Researcher: The target is a nonstructural protein from Microvirus sp., or possibly one domain of it. The site spans helices, strands and loops, and the binder is an antibody Fv.

Target sequence: MKLKLFVVYDAKTESYGVPFFRDFTANAIREWAEVASNKSDKQNQIAKFPADFNLFEIGSFEQATGSLEIYEAKYSLGLASEHVKQDLVPQN

Starting design: VH: EVQLQQSGAELVKPGASVKLSCTASGFTFTHHNIHWVKQRPEQGLEWIGRIFPEEGGARYDPKFQGKATITADTSSNSAYLQVSSLTSEDTAVYYCARNKPESYAFLYWGQGTSVTVSS VL: DIQMTQTTSSLSASLGDRVTISCRASQDIDDYLNWYQQKPDGTVKLLIYYASNLESGVPSRFSGSGSGTDYSLTISNLEQEDVATYFCQQSADEPFTFGGGTKLEIK

The two are predicted to dock like this:
């Protein structure tokens, strides 16, 4: 019933993208890792420059009451570069 | 190799504070969330909170707000947990941990620091 | 807060047995469920993440299953080195919460 609210900060443009909701913080992390790792999409600036983008959780929305809470701080979930899946074991 | 090395055991008096350290190696410390987990004797594990060192902000389980303070020092690649106003309930082993890239499953764990609160 | 329950606090089994450890969440956690092994010396190791994904380097005799609110860890062909306490953890939402643990002993 309580959705979580997220934004992405772009350090090169010094601005935040459009806020979005997810059911769980874990959904945002999983999606962040997928976006950060998708090099095949040449228009994907996050995968192209992952150290420039930071994912923050900034609030919640209670669906039962319609109440929106914005936290006093933005809580970083990490840079996209730290969510890129990397294979530490060489392939045979 | 990723390692989290924790400070040594502490014997402390009620009402005092203790500050535990977790020193990271083998990864870029400033770019990873560091978590703290408490384990009281004969009890389960409790997540205390986490910090993202580059941005400095910490987030806590509400039950530890005011009791625990999580900080980081990027020059020493270390995260810290301070536990204040110690009581017998704070006697525990405290772990630091780092999560996986795609989830908050804790892949890397420190060895734990034992804190004993005794009069 | 999402509460995690492991109703079995201790379990005794023989070498070569198959054992199953249960974990229940207080609400649907969409498979954001992890399993940890804590050895008697206090060493903690991730076994399973996202309900059923085996972590690299973990023996294949460990497996995870379940969905929604009900999850299980299965250890097949039990070995002496499996003597440990096993914890489930939800990682869907903060505060991340753990089950009370299940201590496994070999008789």
């Amino acid at each position: 019933m309580k959705l979580k609210l997220f934004v992405v900060y772009d350090a090169k443009t010094e601005s935040y993208g459009v806020p979005f909701f997810r059911d769980f913080t874990a959904n945002a992390i999983r999606e962040w890792a997928e976006v950060a790792s998708n090099k095949s999409d040449k228009q994907n600036q996050i995968a192209k420059f992952p150290a420039d983008f930071n994912l923050f959780e900034i609030g919640s929305f209670e669906q039962a009451t319609g109440s929106l809470e914005i936290y006093e701080a933005k809580y970083s979930l990490g840079l996209a570069s730290e969510h890129v899946k990397q294979d530490l074991v060489p392939q045979n | 190799e990723v390692q989290l090395q924790q400070s040594g055991a502490e014997l402390v008096k009620p009402g005092a504070s203790v500050k535990l350290s977790c020193t990271a190696s083998g990864f870029t410390f400033t770019h990873h969330n560091i978590h703290w987990v408490k384990q009281r004797p004969e009890q389960g594990l409790e997540w205390i909170g986490r910090i993202f060192p580059e941005e400095g902000g910490a987030r806590y389980d509400p039950k530890f707000q005011g009791k625990a303070t999580i900080t980081a020092d990027t020059s020493s690649n270390s995260a810290y947990l301070q536990v204040s106003s110690l009581t017998s309930e704070d006697t525990a082993v405290y772990y630091c941990a780092r999560n996986k890239p795609e989830s908050y499953a804790f892949l890397y764990w420190g060895q734990g620091t034992s804190v004993t609160v005794s009069s | 807060d999402i509460q995690m329950t492991q109703t079995t606090s201790s379990l005794s089994a023989s070498l070569g047995d198959r054992v199953t450890i249960s974990c229940r969440a207080s609400q649907d956690i969409d498979d954001y469920l992890n399993w940890y092994q804590q050895k008697p010396d206090g060493t903690v190791k991730l076994l399973i993440y996202y309900a059923s994904n085996l972590e690299s380097g973990v023996p294949s005799r460990f497996s995870g299953s379940g969905s929604g609110t009900d999850y299980s860890l299965t250890i097949s062909n039990l070995e002496q080195e499996d003597v440990a306490t096993y914890f489930c953890q939800q990682s869907a939402d903060e505060p991340f919460t753990f089950g009370g643990g299940t201590k496994l002993e070999i008789k």

Modeller: All structures and binding outcomes here are computed predictions, not measurements. Numbering runs sequentially along each chain, without an antibody numbering scheme.

Researcher: Taking the starting design as the baseline, what about light-chain D30S with Y32L? In CDR-L1, D30 rests on target F24, while Y32 lies against A26 and N27 and hydrogen-bonds to N27.

Modeller: Predicted binding is greatly reduced. No reliable pose emerges, so the new contacts are unknown. Leucine lacks tyrosine's ring and hydroxyl, which may matter, but either swap could be responsible.

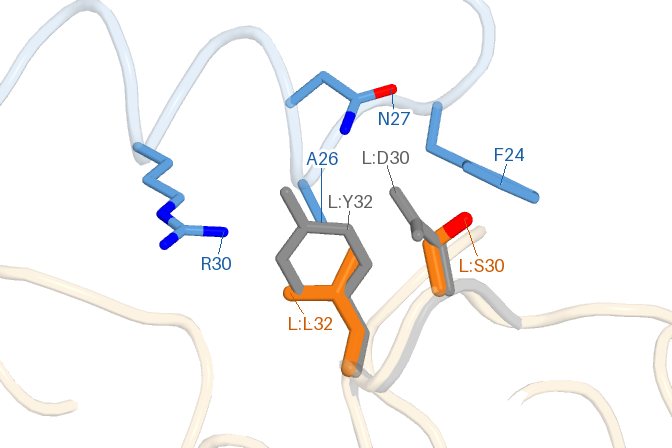
Light-chain Y32L and D30S overlaid on the earlier pose near target F24, A26, N27 and R30, with old side chains gray, new ones orange and target residues blue. Dashes in these pictures mark polar contacts in a single prediction; a bond that most other predictions lack is treated as absent in the text.

Researcher: And heavy-chain E102A with light-chain D30E? E102, in CDR-H3, only grazes target I29, R30 and A33, and D30 touches F24.

Modeller: This is expected to be a stronger binder and becomes the baseline. A102 brushes target I29, A33 and H83. E30 still contacts F24, though near the like-charged D23, and heavy-chain E55 loses its hydrogen bond to target N54. Removing a poorly paired charge from CDR-H3 may help, but the swaps' effects can't be separated.

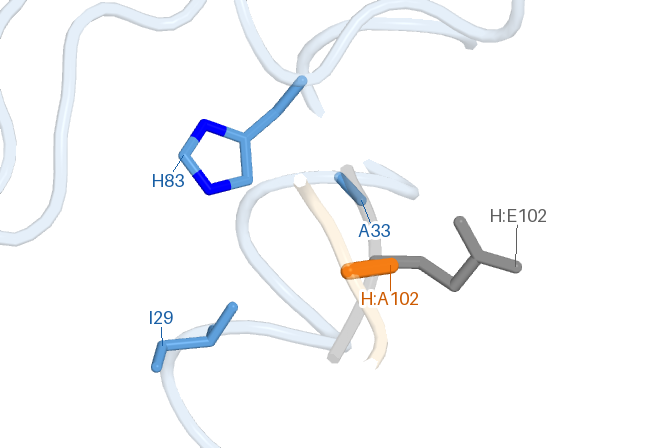
Heavy-chain E102A beside target I29, A33 and H83.

Researcher: What does heavy-chain G57V do? This CDR-H2 glycine makes no consistent contact with the target.

Modeller: Predicted binding is improved, and the valine is carried forward. It packs against target Y75, probably supplying a nonpolar surface that glycine cannot. That appears to outweigh losing heavy-chain H32's hydrogen bond to target E82 and heavy-chain R59's packing against target Y71.

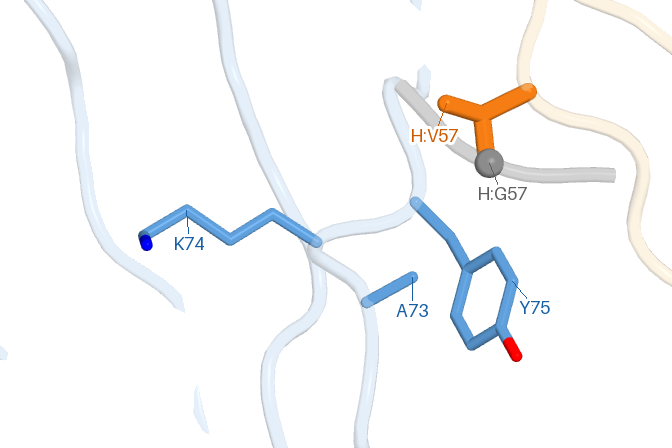
Heavy-chain G57V beside target A73, K74 and Y75.

Researcher: How about light-chain A92F? In CDR-L3, A92 touches target F24 and forms backbone-to-backbone hydrogen bonds with T25 and A26.

Modeller: The predicted effect is strongly negative. The ring reaches F24 and A26, but the backbone bond to T25 disappears. Light-chain E30 leaves F24, and light-chain Y32 loses its bond to N27. The extra bulk seems to disturb a close fit.

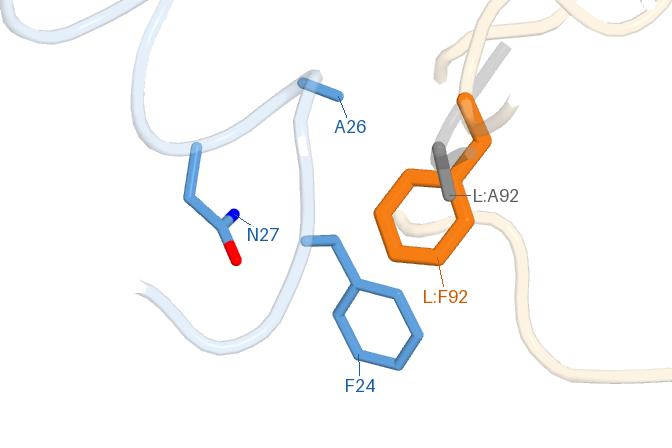
Light-chain A92F beside target F24, A26 and N27.

Researcher: What about heavy-chain H31Y with A102Y? H31, in CDR-H1, leans on target L79, and A102 now hydrogen-bonds to H83 through its backbone.

Modeller: The pair is predicted to weaken binding, so the baseline stands. Both contacts survive and Y102 adds packing against target A33, but heavy-chain P101 comes off H83. Crowding in CDR-H3 is plausible, although H31Y could also contribute.

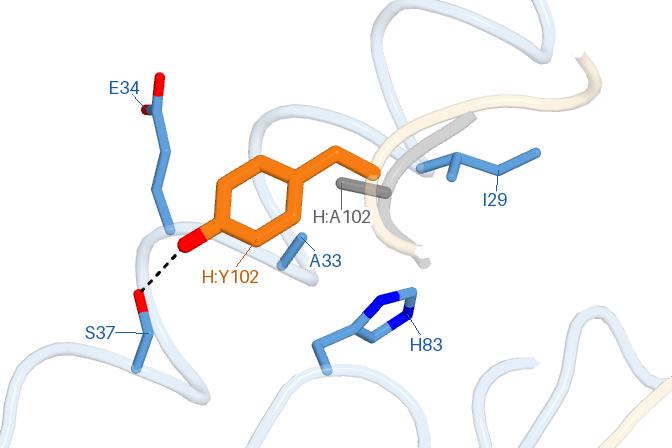
Heavy-chain A102Y beside target I29, A33, E34, S37 and H83.

Researcher: And light-chain A92W, replacing the alanine that touches target F24 and pairs with the T25 and A26 backbone?

Modeller: It is expected to be a much weaker binder. Tryptophan contacts F24, A26 and N27, but the pose shifts. As with phenylalanine, the T25 backbone bond goes, along with light-chain E30's contact with F24 and Y32's bond to N27. Extra packing apparently cannot make up for that disrupted network.

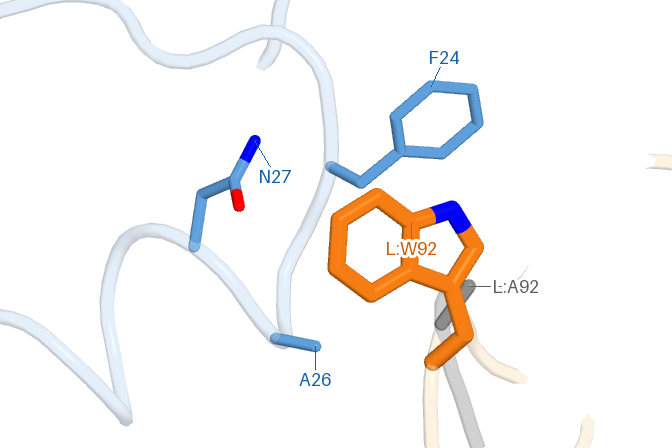
Light-chain A92W beside target F24, A26 and N27.

Researcher: What happens with heavy-chain R50Q? This CDR-H2 arginine hydrogen-bonds to the backbone of target S76.

Modeller: Predicted binding is sharply reduced, and the antibody cannot be placed with confidence. Glutamine can donate hydrogen bonds, but it is shorter and neutral, so arginine's reach or charge probably matters here.

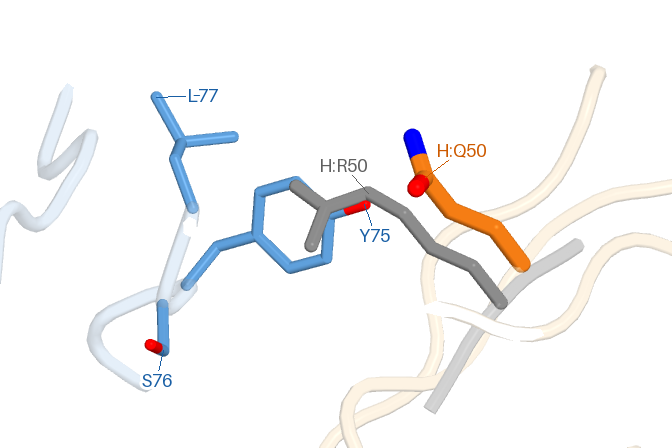
Heavy-chain R50Q beside target Y75, S76 and L77.

Researcher: What about heavy-chain N33D with light-chain Y32F? N33, in CDR-H1, also bonds to the target's S76 backbone. Y32 packs against A26 and N27 and bonds to N27.

Modeller: Together they are predicted to weaken binding greatly. D33 and heavy-chain R50 both move from S76 to Y75, while heavy-chain H31 and E55 leave target L79 and F56. F32 lies against F24, A26 and N27 without the hydrogen bond. Each swap removes a side-chain donor, so either could underlie the loss.

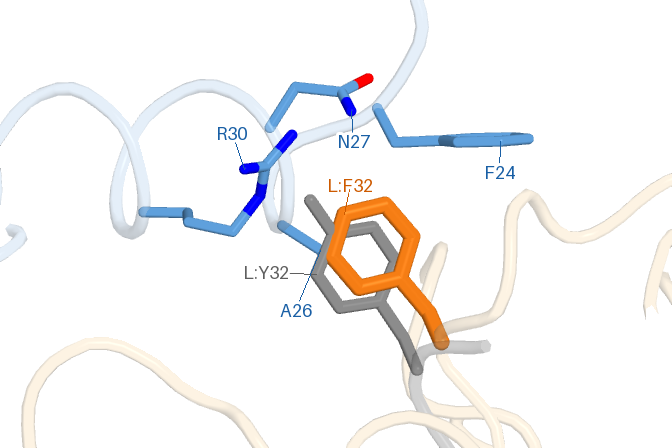
Light-chain Y32F beside target F24, A26, N27 and R30.

Researcher: And light-chain Y50K? That CDR-L2 tyrosine packs against target R30 and hydrogen-bonds to it.

Modeller: Predicted binding is essentially unchanged, and the baseline keeps tyrosine. Lysine puts a positive charge near R30, but light-chain Y32 now bonds to R30, light-chain E30 bonds to N27, and heavy-chain R59 regains packing against Y71. These gains may offset the cost.

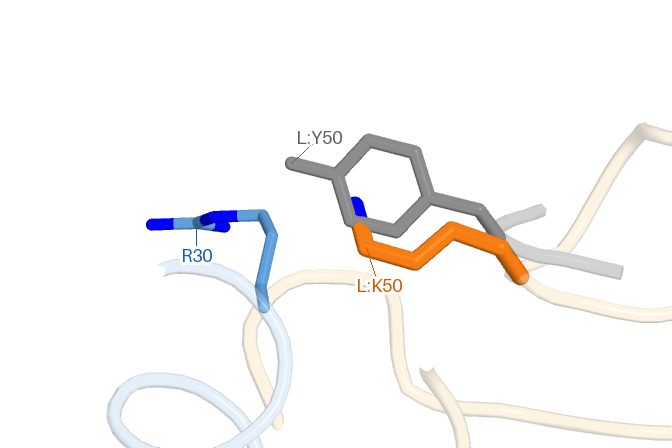
Light-chain Y50K beside target R30.

Researcher: How about heavy-chain R50M with P101N? R50 bonds to the target's S76 backbone, and P101, in CDR-H3, rests against H83.

Modeller: The predicted effect is large and negative. M50 merely skims target L77, and N101 bonds to the V84 backbone. Heavy-chain R59 loses its bond to Y71, and light-chain D93 its bond to the T25 backbone. Methionine cannot replace arginine's hydrogen bonding, which fits the R50Q result, though losing the rigid proline may also hurt.

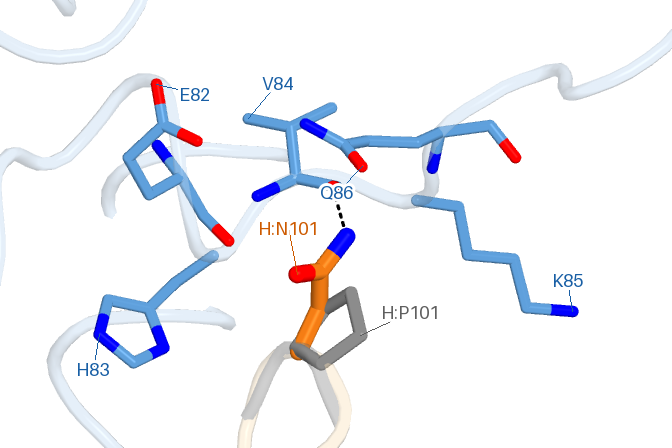
Heavy-chain P101N beside target E82, H83, V84, K85 and Q86.

Researcher: What about light-chain S91G with A92P? S91 just brushes target A26, while A92 touches F24 and pairs with the T25 and A26 backbone.

Modeller: This is expected to be a far weaker binder. The pose is different, with G91 making no lasting contact and P92's backbone bonding to target K4 instead. Proline has no backbone NH to donate and glycine adds flexibility, so either might unsettle CDR-L3.

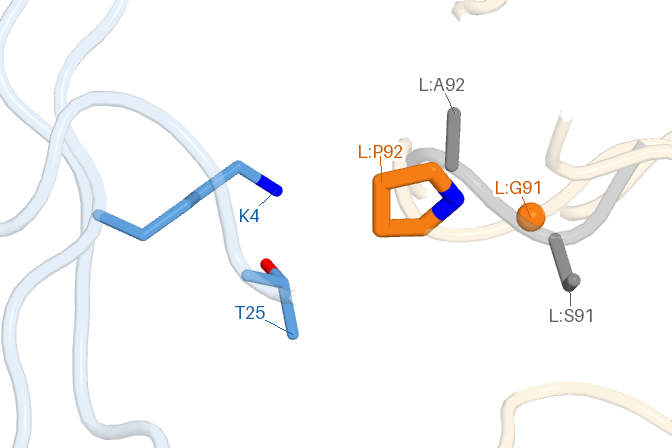
Light-chain A92P and S91G near target K4 and T25, with the old binder overlaid on the new pose.

Researcher: And heavy-chain E55S with light-chain Y32L? E55, in CDR-H2, lies against target F56, and Y32 contacts A26 and N27, bonding to the latter.

Modeller: Predicted binding is reduced, so the baseline stays. S55 has no stable contact, and L32 packs against F24 and A26 but not N27. Heavy-chain H32 regains its bond to E82, which apparently doesn't compensate for what the shorter side chains give up.

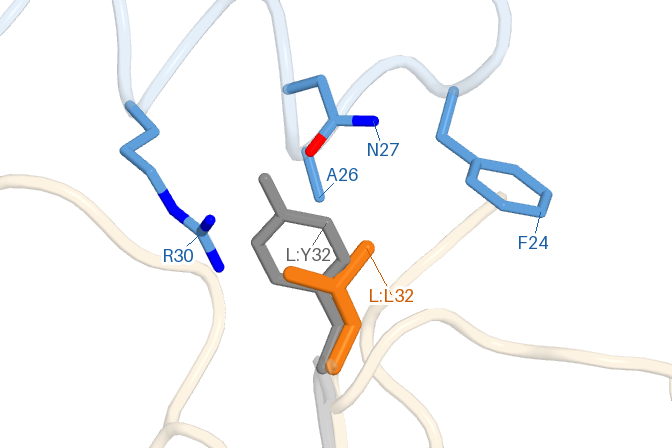
Light-chain Y32L beside target F24, A26, N27 and R30.

Researcher: What if light-chain Y32L comes with heavy-chain A58T? A58, in CDR-H2, has only glancing contact with target Y75, and Y32 holds A26 and N27 as before.

Modeller: That combination is predicted to weaken binding severely. T58 still only grazes Y75, and L32 again sits against F24 and A26. Light-chain A92 loses its backbone bond to A26, light-chain D93 leaves F24, and heavy-chain F52 leaves G78. Losing the tyrosine is a recurring suspect, but no design changes it alone.

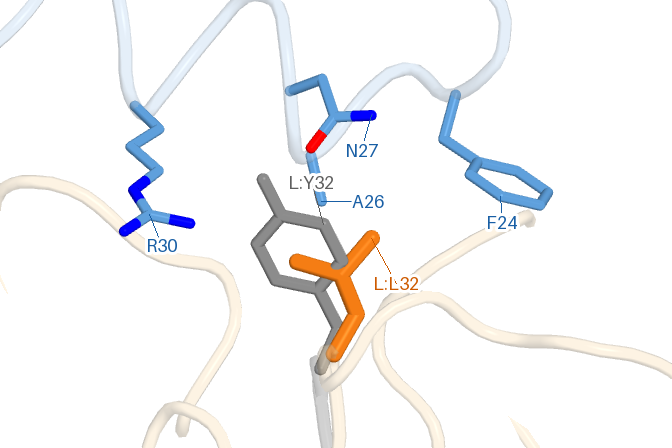
Light-chain Y32L with target F24, A26, N27 and R30 around it.

Researcher: What about heavy-chain F52Y with E55D? In CDR-H2, F52 lies over target S76 and G78, and E55 against F56.

Modeller: The predicted effect is positive, making this the baseline. Y52 keeps the same packing, while D55 lightly touches F56, K74 and S76. Heavy-chain H32 bonds to E82 again, and light-chain E30 bonds to N27. These conservative swaps may let the interface settle better, but their own contacts don't explain the gain.

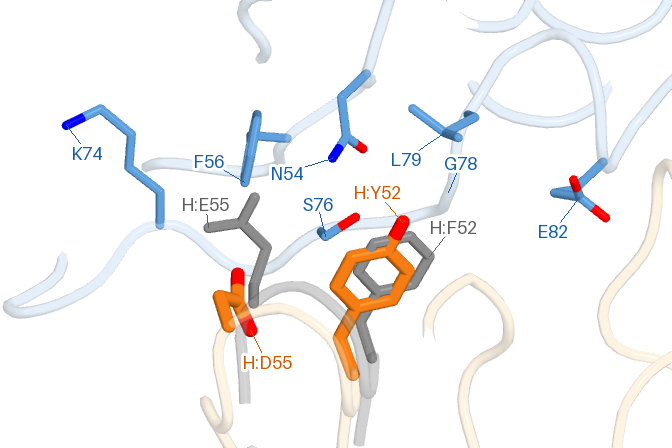
Heavy-chain F52Y and E55D beside target N54, F56, K74, S76, G78, L79 and E82.

Researcher: And light-chain E30Y? E30 touches target F24, bonds to N27 and sits near the like-charged D23.

Modeller: Predicted binding is reduced. Tyrosine removes the charge repulsion and still contacts F24, but the N27 bond is gone. Light-chain Y32 also loses N27, and light-chain A92 loses its packing against F24. Another ring here probably displaces its neighbours.

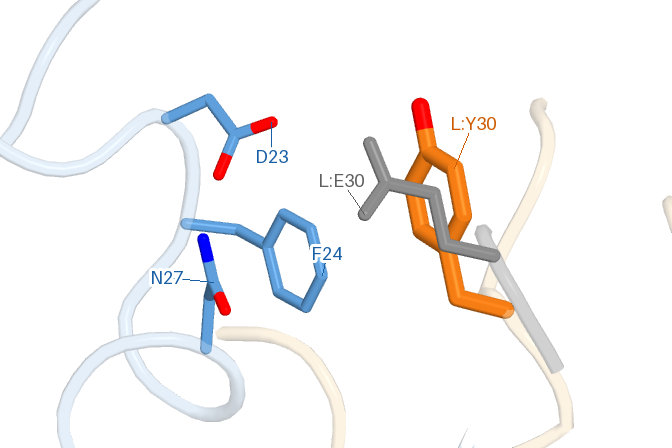
Light-chain E30Y beside target D23, F24 and N27.

Researcher: Which design is best overall?

Modeller: The baseline with heavy-chain F52Y, E55D, G57V and E102A plus light-chain D30E. It is expected to be a much stronger binder than the start, and its interface is confidently predicted.

Final design: VH: EVQLQQSGAELVKPGASVKLSCTASGFTFTHHNIHWVKQRPEQGLEWIGRIYPEDGVARYDPKFQGKATITADTSSNSAYLQVSSLTSEDTAVYYCARNKPASYAFLYWGQGTSVTVSS VL: DIQMTQTTSSLSASLGDRVTISCRASQDIEDYLNWYQQKPDGTVKLLIYYASNLESGVPSRFSGSGSGTDYSLTISNLEQEDVATYFCQQSADEPFTFGGGTKLEIK

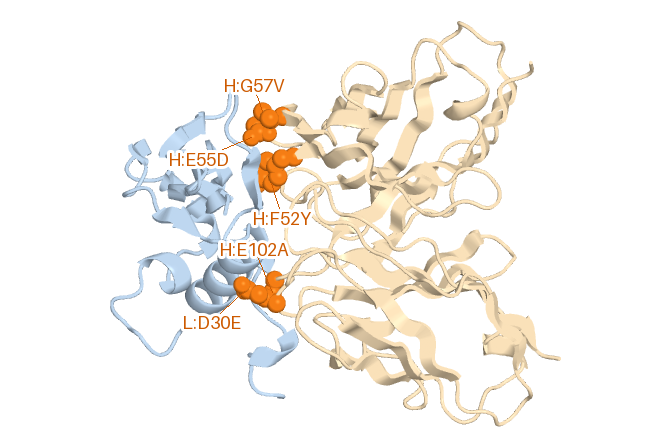
The whole final complex, with the target pale blue, the binder pale orange and side chains that differ from the start as orange spheres.

Researcher: So what does this target want from a binder?

Modeller: Against target F24 to N27, the predictions favor a small light-chain A92 that allows backbone pairing, with light-chain E30 and Y32 packing and hydrogen-bonding alongside. Light-chain D93 bonds to T25 and forms a salt bridge with K4.

Along target Y75 to G78, they favor heavy-chain R50 and N33 bonding to the S76 backbone, a flat ring at heavy-chain 52, and nonpolar V57 against Y75. Heavy-chain R59 adds a salt bridge to target E57. Heavy-chain H31 and H32 meet target E82, while compact P101 and A102 meet H83.

They argue against large rings at light-chain 30 or 92 and against replacing heavy-chain R50. Paired swaps also suggest caution about proline at light-chain 92, losing light-chain Y32, or bulk at heavy-chain 102. Light-chain 50 looks more forgiving, and removing a like-charge pairing is not favored if it costs nearby hydrogen bonds.